# Editing an antibody Fv against a PemK-like protein

The target, a PemK-like protein from Hydrogenophilia (possibly a single domain of it): MKEGDVVLAPFRFMDRVEKKLRPCIVIEADAVSVKVVFITSRKVDRAFETEVVLSDAEARLIGLDRASRVDFAKRDRIPRCEVKKVIGNISALPKSRLAGMFRAAKAAGLYDD

The starting antibody Fv: VH: EVQLVESGGGLIQPGGSLRLSCAASGLSISNRYMSWVRQAPGKGLEWVSVIVLFALTAYADSVKGRFTISRDNSKNTLYLQMNSLRAEDTAVYYCARLSSSADSWGQGTLVTVSS VL: DIQMTQSPSSLSASVGDRVTITCQASQDISRELNWYQQKPGKAPKLLIYDRSNLQTGVPSRFSGSGSGTDFTFTISSLQPEDIATYYCQQTYDVPLTFGQGTRLEIK

Structure prediction before any mutation:
């Protein structure tokens, strides 16, 4: 599991028995944990400058099933053991789209973490 | 304390190749905004290349297709592979972390491209 | 690519003078501009980031202003230790281009 991997990890709702898997992009990995940015398919027409919208076609290139937005302001560190599956890697996107991610990550303050 | 130490510079003939290394300590280069910046003798700073999040790379037009930036996170080391070297590539090459609110620079390594 | 044009290319001033250096971008870069100081034989040092924020340990006589395409770097009262070459750099988009530099001397 490495930087740029698109993974599924459980999202916790209010002490419920079930957790729902959500897509994330790994931005850093160590032996015990990963730092991720979250992806959502909701409200893809309302992106902030800290986000990148992926079309249906682009999303499928990296293992997602529909248009999505990558939210660089919504990032967290989760235990490595909670990652369920690697579904793709963002290197499958066109280089121009990755440049958009650079700008969104910068706007979100990620490079200063 | 952050330290960046460049190596691999030297004298090379035009058309030759060199690989520069930048060993980092006190800073993980994973997910960092890591750049190569060069300075020809008596000249200004020229940005050469950057590697950022997700291994996204970009290059100055003067080096595109000849130079490749990369990193080995397990060795905490940044590289610049320089192919098809030209006289105008003669410069001190700096490894740098150039974020929006912090900077760290190495001491530089000299590359001289001459017959 | 975004071109950065710095003015003047060299400047001579007396201790205590107000010094002004300008930097013009070939397109709107919002506030995404840094200023660096480089003394002979040394690596550059960040003074001002994101147009106007002083880096830790930088004296308050240094300041930056502007937006869009036109940016200004000011030393309010020049000191002998300020002899250096100064560079602007845009951080808006790759390649992260530098201005050509301004060499500052004490007369």
């Amino acid at each position: 599991m490495k930087e740029g991997d698109v993974v599924l990890a459980p999202f916790r709702f209010m002490d419920r028995v079930e957790k729902k898997l959500r897509p994330c992009i790994v931005i850093e990995a160590d032996a015990v944990s990963v730092k991720v940015v979250f992806i959502t398919s909701r409200k893809v027409d309302r992106a902030f400058e800290t986000e990148v919208v992926l079309s249906d076609a682009e999303a499928r290139l990296i293992g997602l099933d529909r248009a999505s937005r990558v939210d660089f302001a919504k990032r967290d560190r989760i235990p490595r053991c909670e990652v369920k599956k690697v579904i793709g890697n963002i290197s499958a996107l066109p280089k121009s789209r990755l440049a958009g991610m650079f700008r969104a990550a910068k706007a979100a303050g990620l490079y200063d973490d | 304390e952050v330290q960046l130490v460049e190596s691999g510079g030297g004298l090379i003939q035009p058309g030759g190749s060199l690989r520069l290394s930048c060993a980092a300590s006190g800073l993980s280069i994973s997910n960092r905004y890591m750049s190569w910046v060069r300075q020809a003798p008596g000249k200004g700073l020229e940005w050469v290349s950057v590697i950022v999040l997700f291994a996204l790379t970009a290059y100055a037009d003067s080096v595109k297709g000849r130079f490749t930036i990369s990193r080995d996170n397990s060795k905490n080391t940044l590289y610049l592979q320089m192919n098809s070297l030209r006289a105008e590539d003669t410069a001190v090459y700096y490894c740098a972390r150039l974020s929006s609110s912090a900077d760290s620079w190495g001491q530089g390594t000299l590359v001289t491209v001459s017959s | 690519d975004i071109q950065m044009t710095q003015s003047p290319s060299s400047l001579s001033a007396s201790v205590g003078d107000r010094v002004t250096i300008t930097c013009q971008a070939s397109q709107d870069i919002s506030r995404e501009l840094n200023w660096y100081q480089q003394k002979p034989g040394k690596a550059p040092k960040l003074l001002i980031y994101d147009r106007s924020n002083l880096q830790t340990g930088v004296p308050s006589r240094f300041s930056g202003s502007g937006s869009g395409t036109d940016f200004t770097f000011t030393i309010s009262s020049l000191q002998p230790e300020d002899i250096a070459t100064y560079y602007c750099q845009q951080t808006y988009d790759v390649p992260l281009t530098f201005g050509q530099g301004t060499r500052l001397e004490i007369k």

Residues are numbered sequentially along each chain, not by an antibody scheme. Binder residues always carry HC (heavy chain) or LC (light chain), and unprefixed residues belong to the target. All structures and binding outcomes here are computer predictions, not measurements.

The site spans a group of strands and the target's C-terminal helical region. In the starting design, CDR-H2 lies against hydrophobic residues including I25, I27, F72, I90 and L98, while HC Y33 and HC V52 meet F102 and Y111. Charged residues border this surface: HC R71 pairs with E3, LC E32 pairs with K106, and CDR-H3 hydrogen-bonds to D112.

Each round makes one edit to the incumbent, the best design so far, and compares the variant with it.

## Round 1: HC F54L

HC F54L makes predicted binding weaker. The phenylalanine, in CDR-H2, reaches into a pocket formed by G4, I25, I27, F72, I90 and M101. Leucine keeps the backbone hydrogen bond to E3 and still meets I27, F72 and I90, but it loses the other pocket residues, and neighbouring HC L53 lets go of F72. Although hydrophobic, leucine seems too small to fill the space. The starting design remains the incumbent.

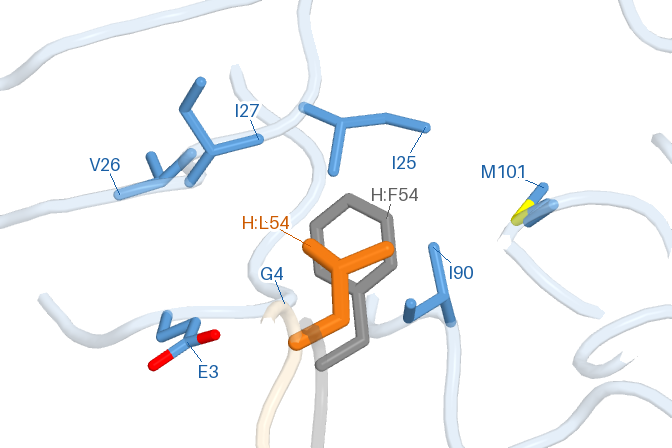
HC F54L near E3, I25, I27, I90 and M101, with the old side chain in gray, the new one in orange and target residues in blue. In every panel, a dashed line is a polar contact in that particular model; the text counts only contacts that most of the models share.

## Round 2: HC F54Y

In the model, HC F54Y leaves the binder holding the target far less tightly. Tyrosine adds only a hydroxyl to the ring, yet the variant has no reliable bound pose, so its contacts cannot be read. A plausible explanation is that the nonpolar pocket offers the hydroxyl neither room nor a hydrogen-bond partner. The edit is dropped.

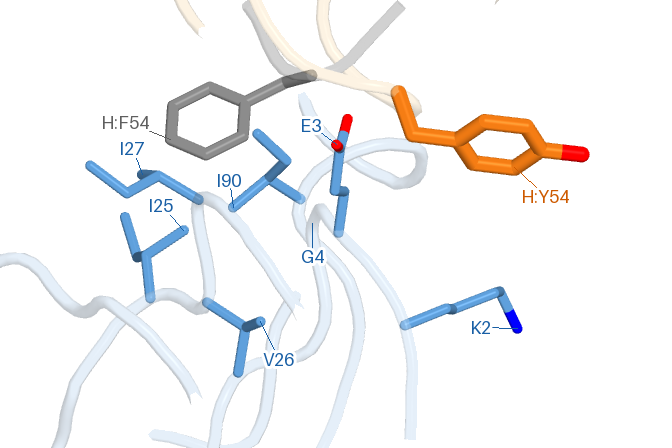
HC F54Y with E3, G4, I25, I27 and I90.

## Round 3: HC S100K

By the model's reckoning, the HC S100K variant is about as good a binder as the incumbent. The serine, in CDR-H3, hydrogen-bonds to D112. Lysine holds D112 through a backbone hydrogen bond and rests against K106, while HC R32 gains a hydrogen bond to the Y111 backbone. The new positive charge forms no salt bridge with D112, and the exchange appears to come out even. Serine stays.

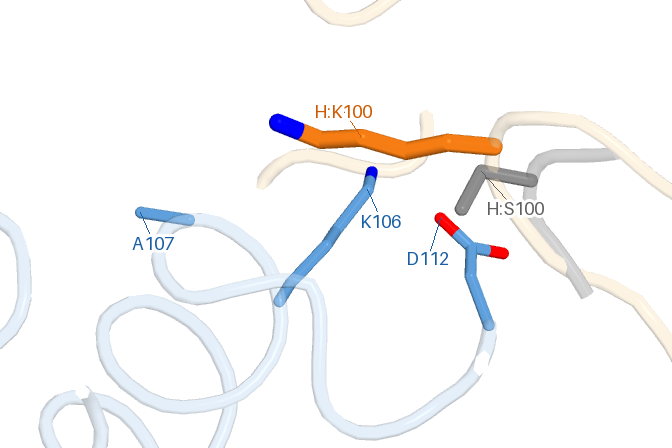
HC S100K with K106, A107 and D112.

## Round 4: HC V52I

HC V52I makes predicted binding much stronger. Valine at this CDR-H2 position touches F102 and Y111. Isoleucine, one carbon larger, keeps F102 and trades Y111 for L98.

The surroundings adjust too. HC S30 gains a hydrogen bond to E28, HC A55 meets E3 and HC L56 reaches M101, while the hydrogen bonds from the HC F54 backbone to E3 and from HC S99 to D112 disappear. The extra nonpolar bulk may seat the whole loop better. This variant becomes the incumbent.

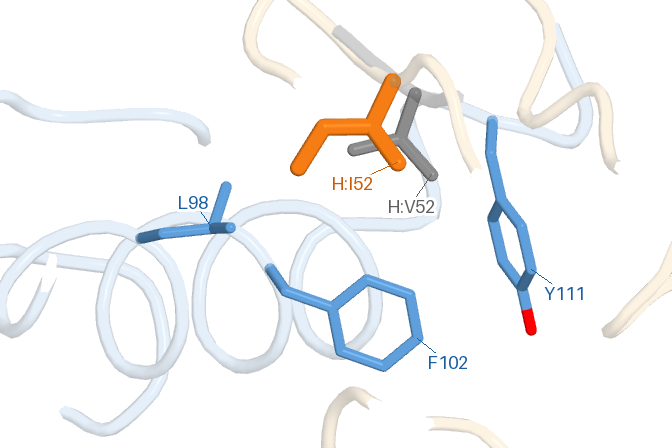
HC V52I with L98, F102 and Y111.

## Round 5: HC I52F

HC I52F probably leaves the binder gripping the target just as tightly, according to the prediction. Phenylalanine keeps F102 but not L98, and HC L56 loses M101. The L98 contact therefore seems unlikely to be the whole reason for the previous gain. A reading that fits all three residues is that this position favors a hydrophobic side chain larger than valine, whether branched or aromatic. Isoleucine is retained.

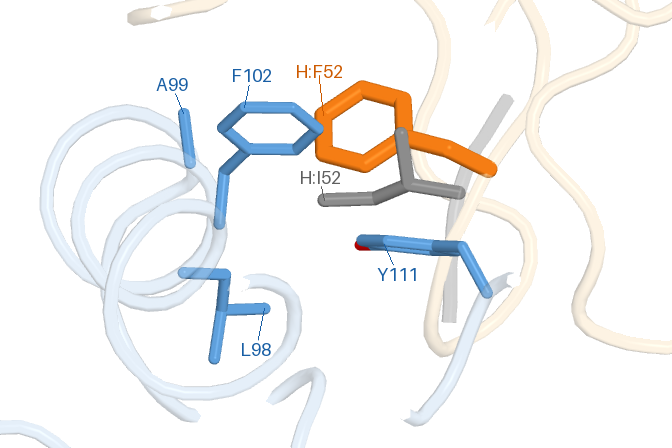
HC I52F with L98, A99, F102 and Y111.

## Round 6: LC D50S

The LC D50S variant comes out as a weaker predicted binder than the incumbent. Neither residue at this CDR-L2 position makes lasting contact with the target, so direct contacts do not explain the result. Elsewhere, HC S101 gains a hydrogen bond to D112, but HC I52 loses L98 and F102, and HC N31 loses I27. The aspartate may help indirectly, perhaps through its charge near K106, and it is kept.

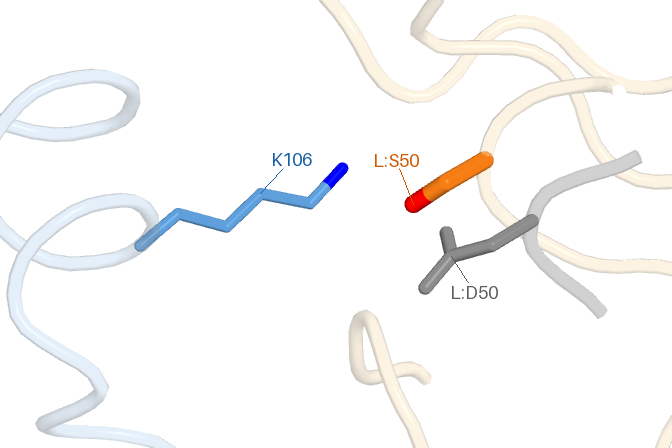
LC D50S with K106.

## Round 7: HC F54K

HC F54K makes computed binding far weaker. In the incumbent, the phenylalanine is surrounded by G4, I25, V26, I27, V37, F72 and I90. With lysine, the model cannot place the binder with confidence. Burying a charge means stripping away its water, a cost this nonpolar lining is unlikely to repay. Together with leucine and tyrosine, the result suggests a pocket that selects for both size and lack of polarity. Phenylalanine stays.

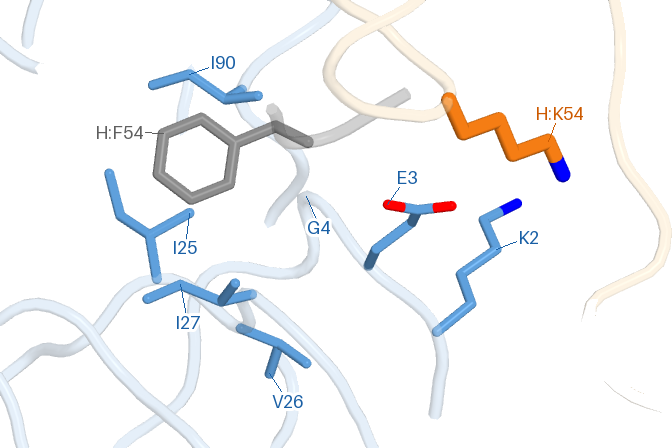
HC F54K laid onto the earlier design's pose, with E3, G4, I25, I27 and I90.

## Round 8: HC R32Y

HC R32Y is expected to leave the binder holding the target much more loosely. The arginine, in CDR-H1, only grazes Y111, D112 and D113 in the incumbent, and the tyrosine variant yields no dependable pose. Such slight contact does not account for so large a drop. Arginine may complement the acidic C-terminus from a distance, or it may support the shape of its own loop. The incumbent is unchanged.

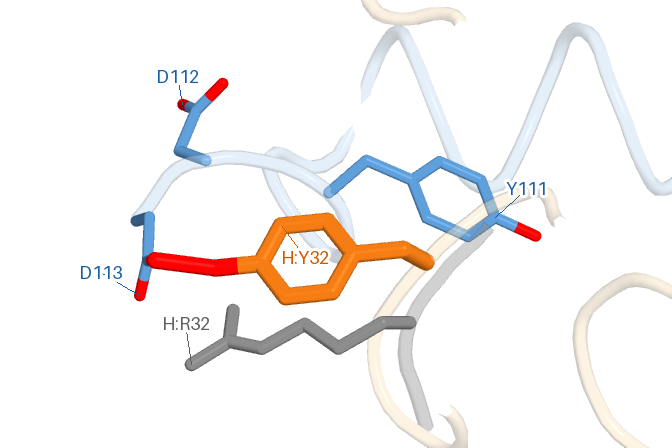
HC R32Y with Y111, D112 and D113.

## Round 9: HC Y33W

By the model's reckoning, the HC Y33W variant is a stronger binder than the incumbent. This CDR-H1 tyrosine lies against F102 and Y111. Tryptophan keeps both, extends to A105, K106 and L110, and hydrogen-bonds to the L110 backbone. Its broader ring probably covers the helical surface more completely.

Nearby, HC L98 gains contact with Y111. R103 exchanges a salt bridge with LC D93 for one with LC E32 and gains a hydrogen bond to the LC Y92 backbone. The new incumbent carries HC Y33W/V52I.

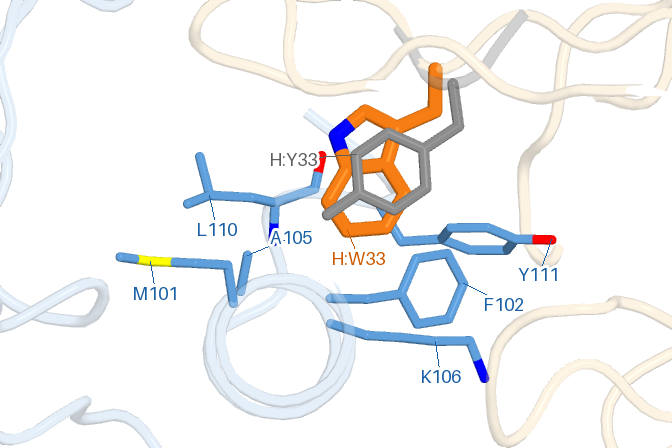
HC Y33W with F102, A105, K106, L110 and Y111.

## Round 10: LC T91D

LC T91D makes predicted binding much weaker. The threonine, in CDR-L3, hydrogen-bonds to K106 through both backbone and side chain. Aspartate replaces these bonds with a salt bridge, and LC D50 also pairs with K106.

However, HC W33 loses A105 and L110, HC L56 shifts from M101 to I90, and HC K64 comes close to the like-charged K95. K106 already has a partner in LC E32, so more acid may add little while disturbing the hydrophobic fit. Threonine is kept.

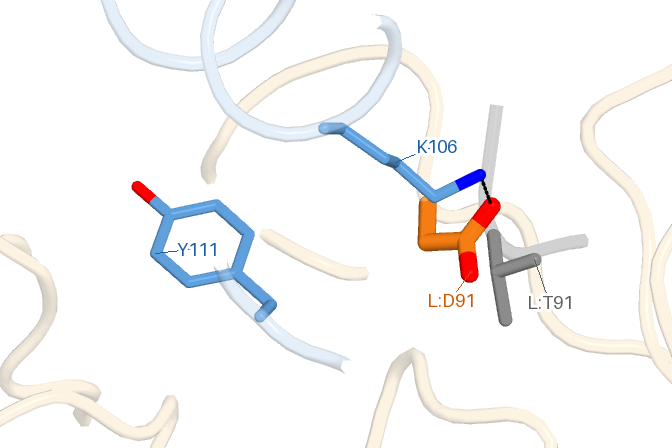
LC T91D with K106 and Y111.

## Round 11: HC S99Y

In the model, HC S99Y leaves the binder attached far less tightly. This CDR-H3 serine has regained its hydrogen bond to D112 in the current incumbent. Tyrosine gives that up to lie against F102, K106 and Y111, all of which HC W33 already covers.

Although HC R32 gains a salt bridge with D113, HC W33 loses L110, HC L98 loses Y111, and the HC S100 backbone releases D112. The added ring appears to crowd out well-placed neighbours. The edit is set aside.

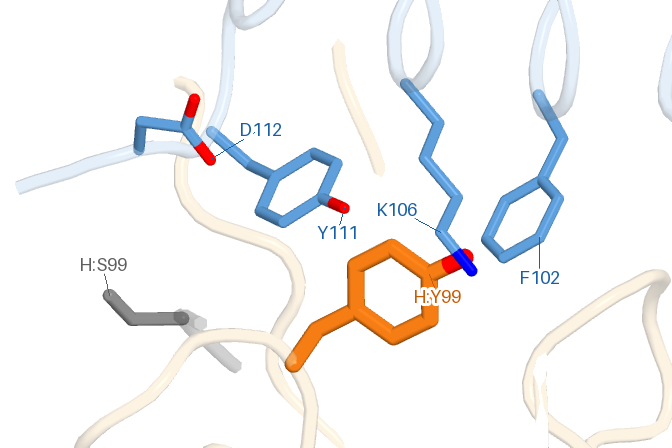
HC S99Y with F102, K106, Y111 and D112.

## Round 12: HC N31G

The HC N31G variant is computed to be about as good a binder as the incumbent. The asparagine, in CDR-H1, rests on I27, whereas glycine only brushes E3, I27 and E28. Removing the side chain costs nothing evident, which suggests that this contact contributes little. With no gain either, asparagine remains.

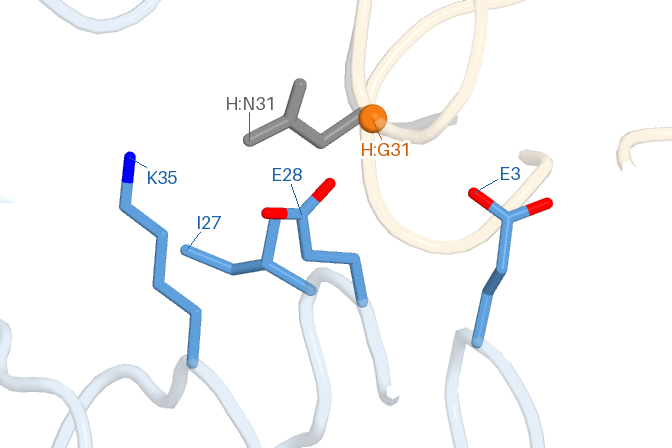
HC N31G with E3, I27, E28 and K35.

## Round 13: HC A58F

HC A58F makes predicted binding stronger. Alanine at this CDR-H2 position touches only L98. Phenylalanine keeps that contact and spreads onto A99 and F102. Unlike the tyrosine of round 11, this ring adds contacts without displacing others, so it probably occupies vacant space along the helix. The edit joins HC Y33W/V52I in the incumbent.

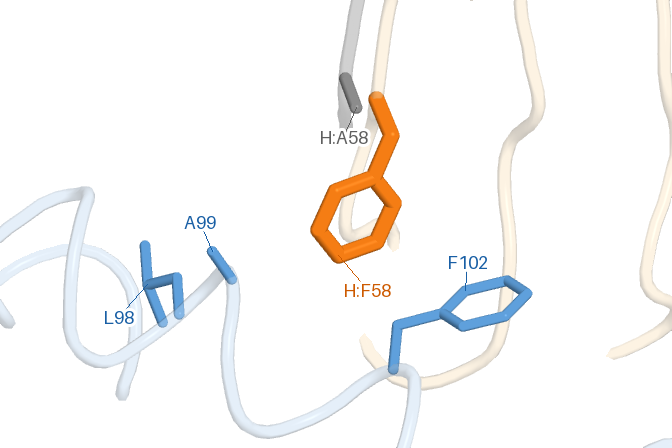
HC A58F with L98, A99 and F102.

## Round 14: HC A55N

HC A55N is predicted to leave the binder holding the target much less tightly. The alanine, in CDR-H2, sits against E3 and hydrogen-bonds to it through the backbone. Asparagine hardly reaches E3. HC L53 also loses I27, and HC N31 loses both I27 and its hydrogen bond to E28. The larger, polar side chain may shift the loop away from the strands. Alanine stays.

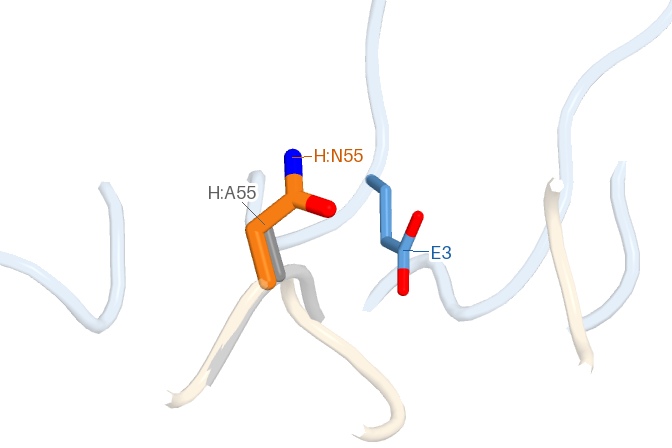
HC A55N with E3.

## Round 15: LC Y92D

By the model's reckoning, the LC Y92D variant is a far weaker binder than the incumbent. The tyrosine, in CDR-L3, lies against R103 and hydrogen-bonds to it through the backbone. Aspartate might seem a natural partner for arginine, but it only skims F102 and R103. The salt bridge from LC E32 to R103 also disappears, as does the contact of HC N31 with I27. The ring probably helps hold R103 in position, which a short acid cannot do. The edit is dropped.

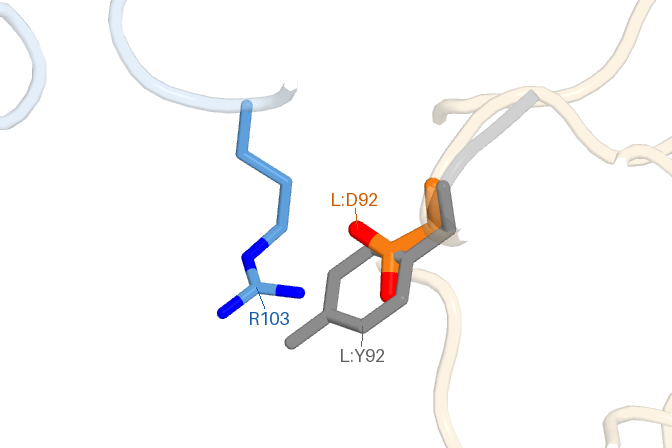
LC Y92D with R103, the old binder laid onto the new pose.

## The resulting design

The best design overall carries HC Y33W/V52I/A58F and an unchanged light chain. It has a confidently modelled interface and is predicted to bind much more strongly than the starting design.

Its sequences: VH: EVQLVESGGGLIQPGGSLRLSCAASGLSISNRWMSWVRQAPGKGLEWVSVIILFALTFYADSVKGRFTISRDNSKNTLYLQMNSLRAEDTAVYYCARLSSSADSWGQGTLVTVSS VL: DIQMTQSPSSLSASVGDRVTITCQASQDISRELNWYQQKPGKAPKLLIYDRSNLQTGVPSRFSGSGSGTDFTFTISSLQPEDIATYYCQQTYDVPLTFGQGTRLEIK

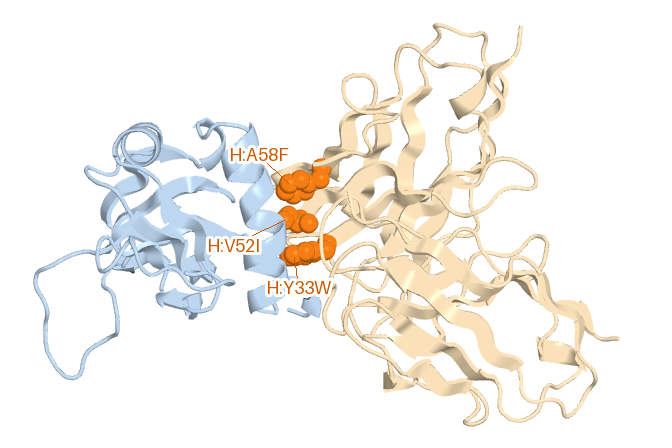
The whole final complex, with the target in pale blue, the binder in pale orange and the side chains that differ from the start as orange spheres.

## What this target wants from a binder

The predictions favor close hydrophobic packing on two neighbouring surfaces. The pocket around I25, I27, V37, F72 and I90 prefers phenylalanine at HC 54 over the smaller, polar and charged alternatives tried. The helical face from L98 to Y111, centred on F102, rewards added bulk: tryptophan at HC 33, isoleucine or phenylalanine at HC 52, and phenylalanine at HC 58.

Around these surfaces, the predictions favor keeping the existing fit. That means small residues at HC 55 beside E3 and at HC 99 beside D112, threonine at LC 91 for K106, and tyrosine at LC 92 for R103. HC R32 and LC D50 are worth preserving despite little direct contact, while HC 31 and HC 100 tolerate the edits tried.

The modelled results argue against putting polar groups in the pocket, adding rings where neighbours already cover the surface, and placing aspartate in CDR-L3 simply because a target lysine or arginine is near.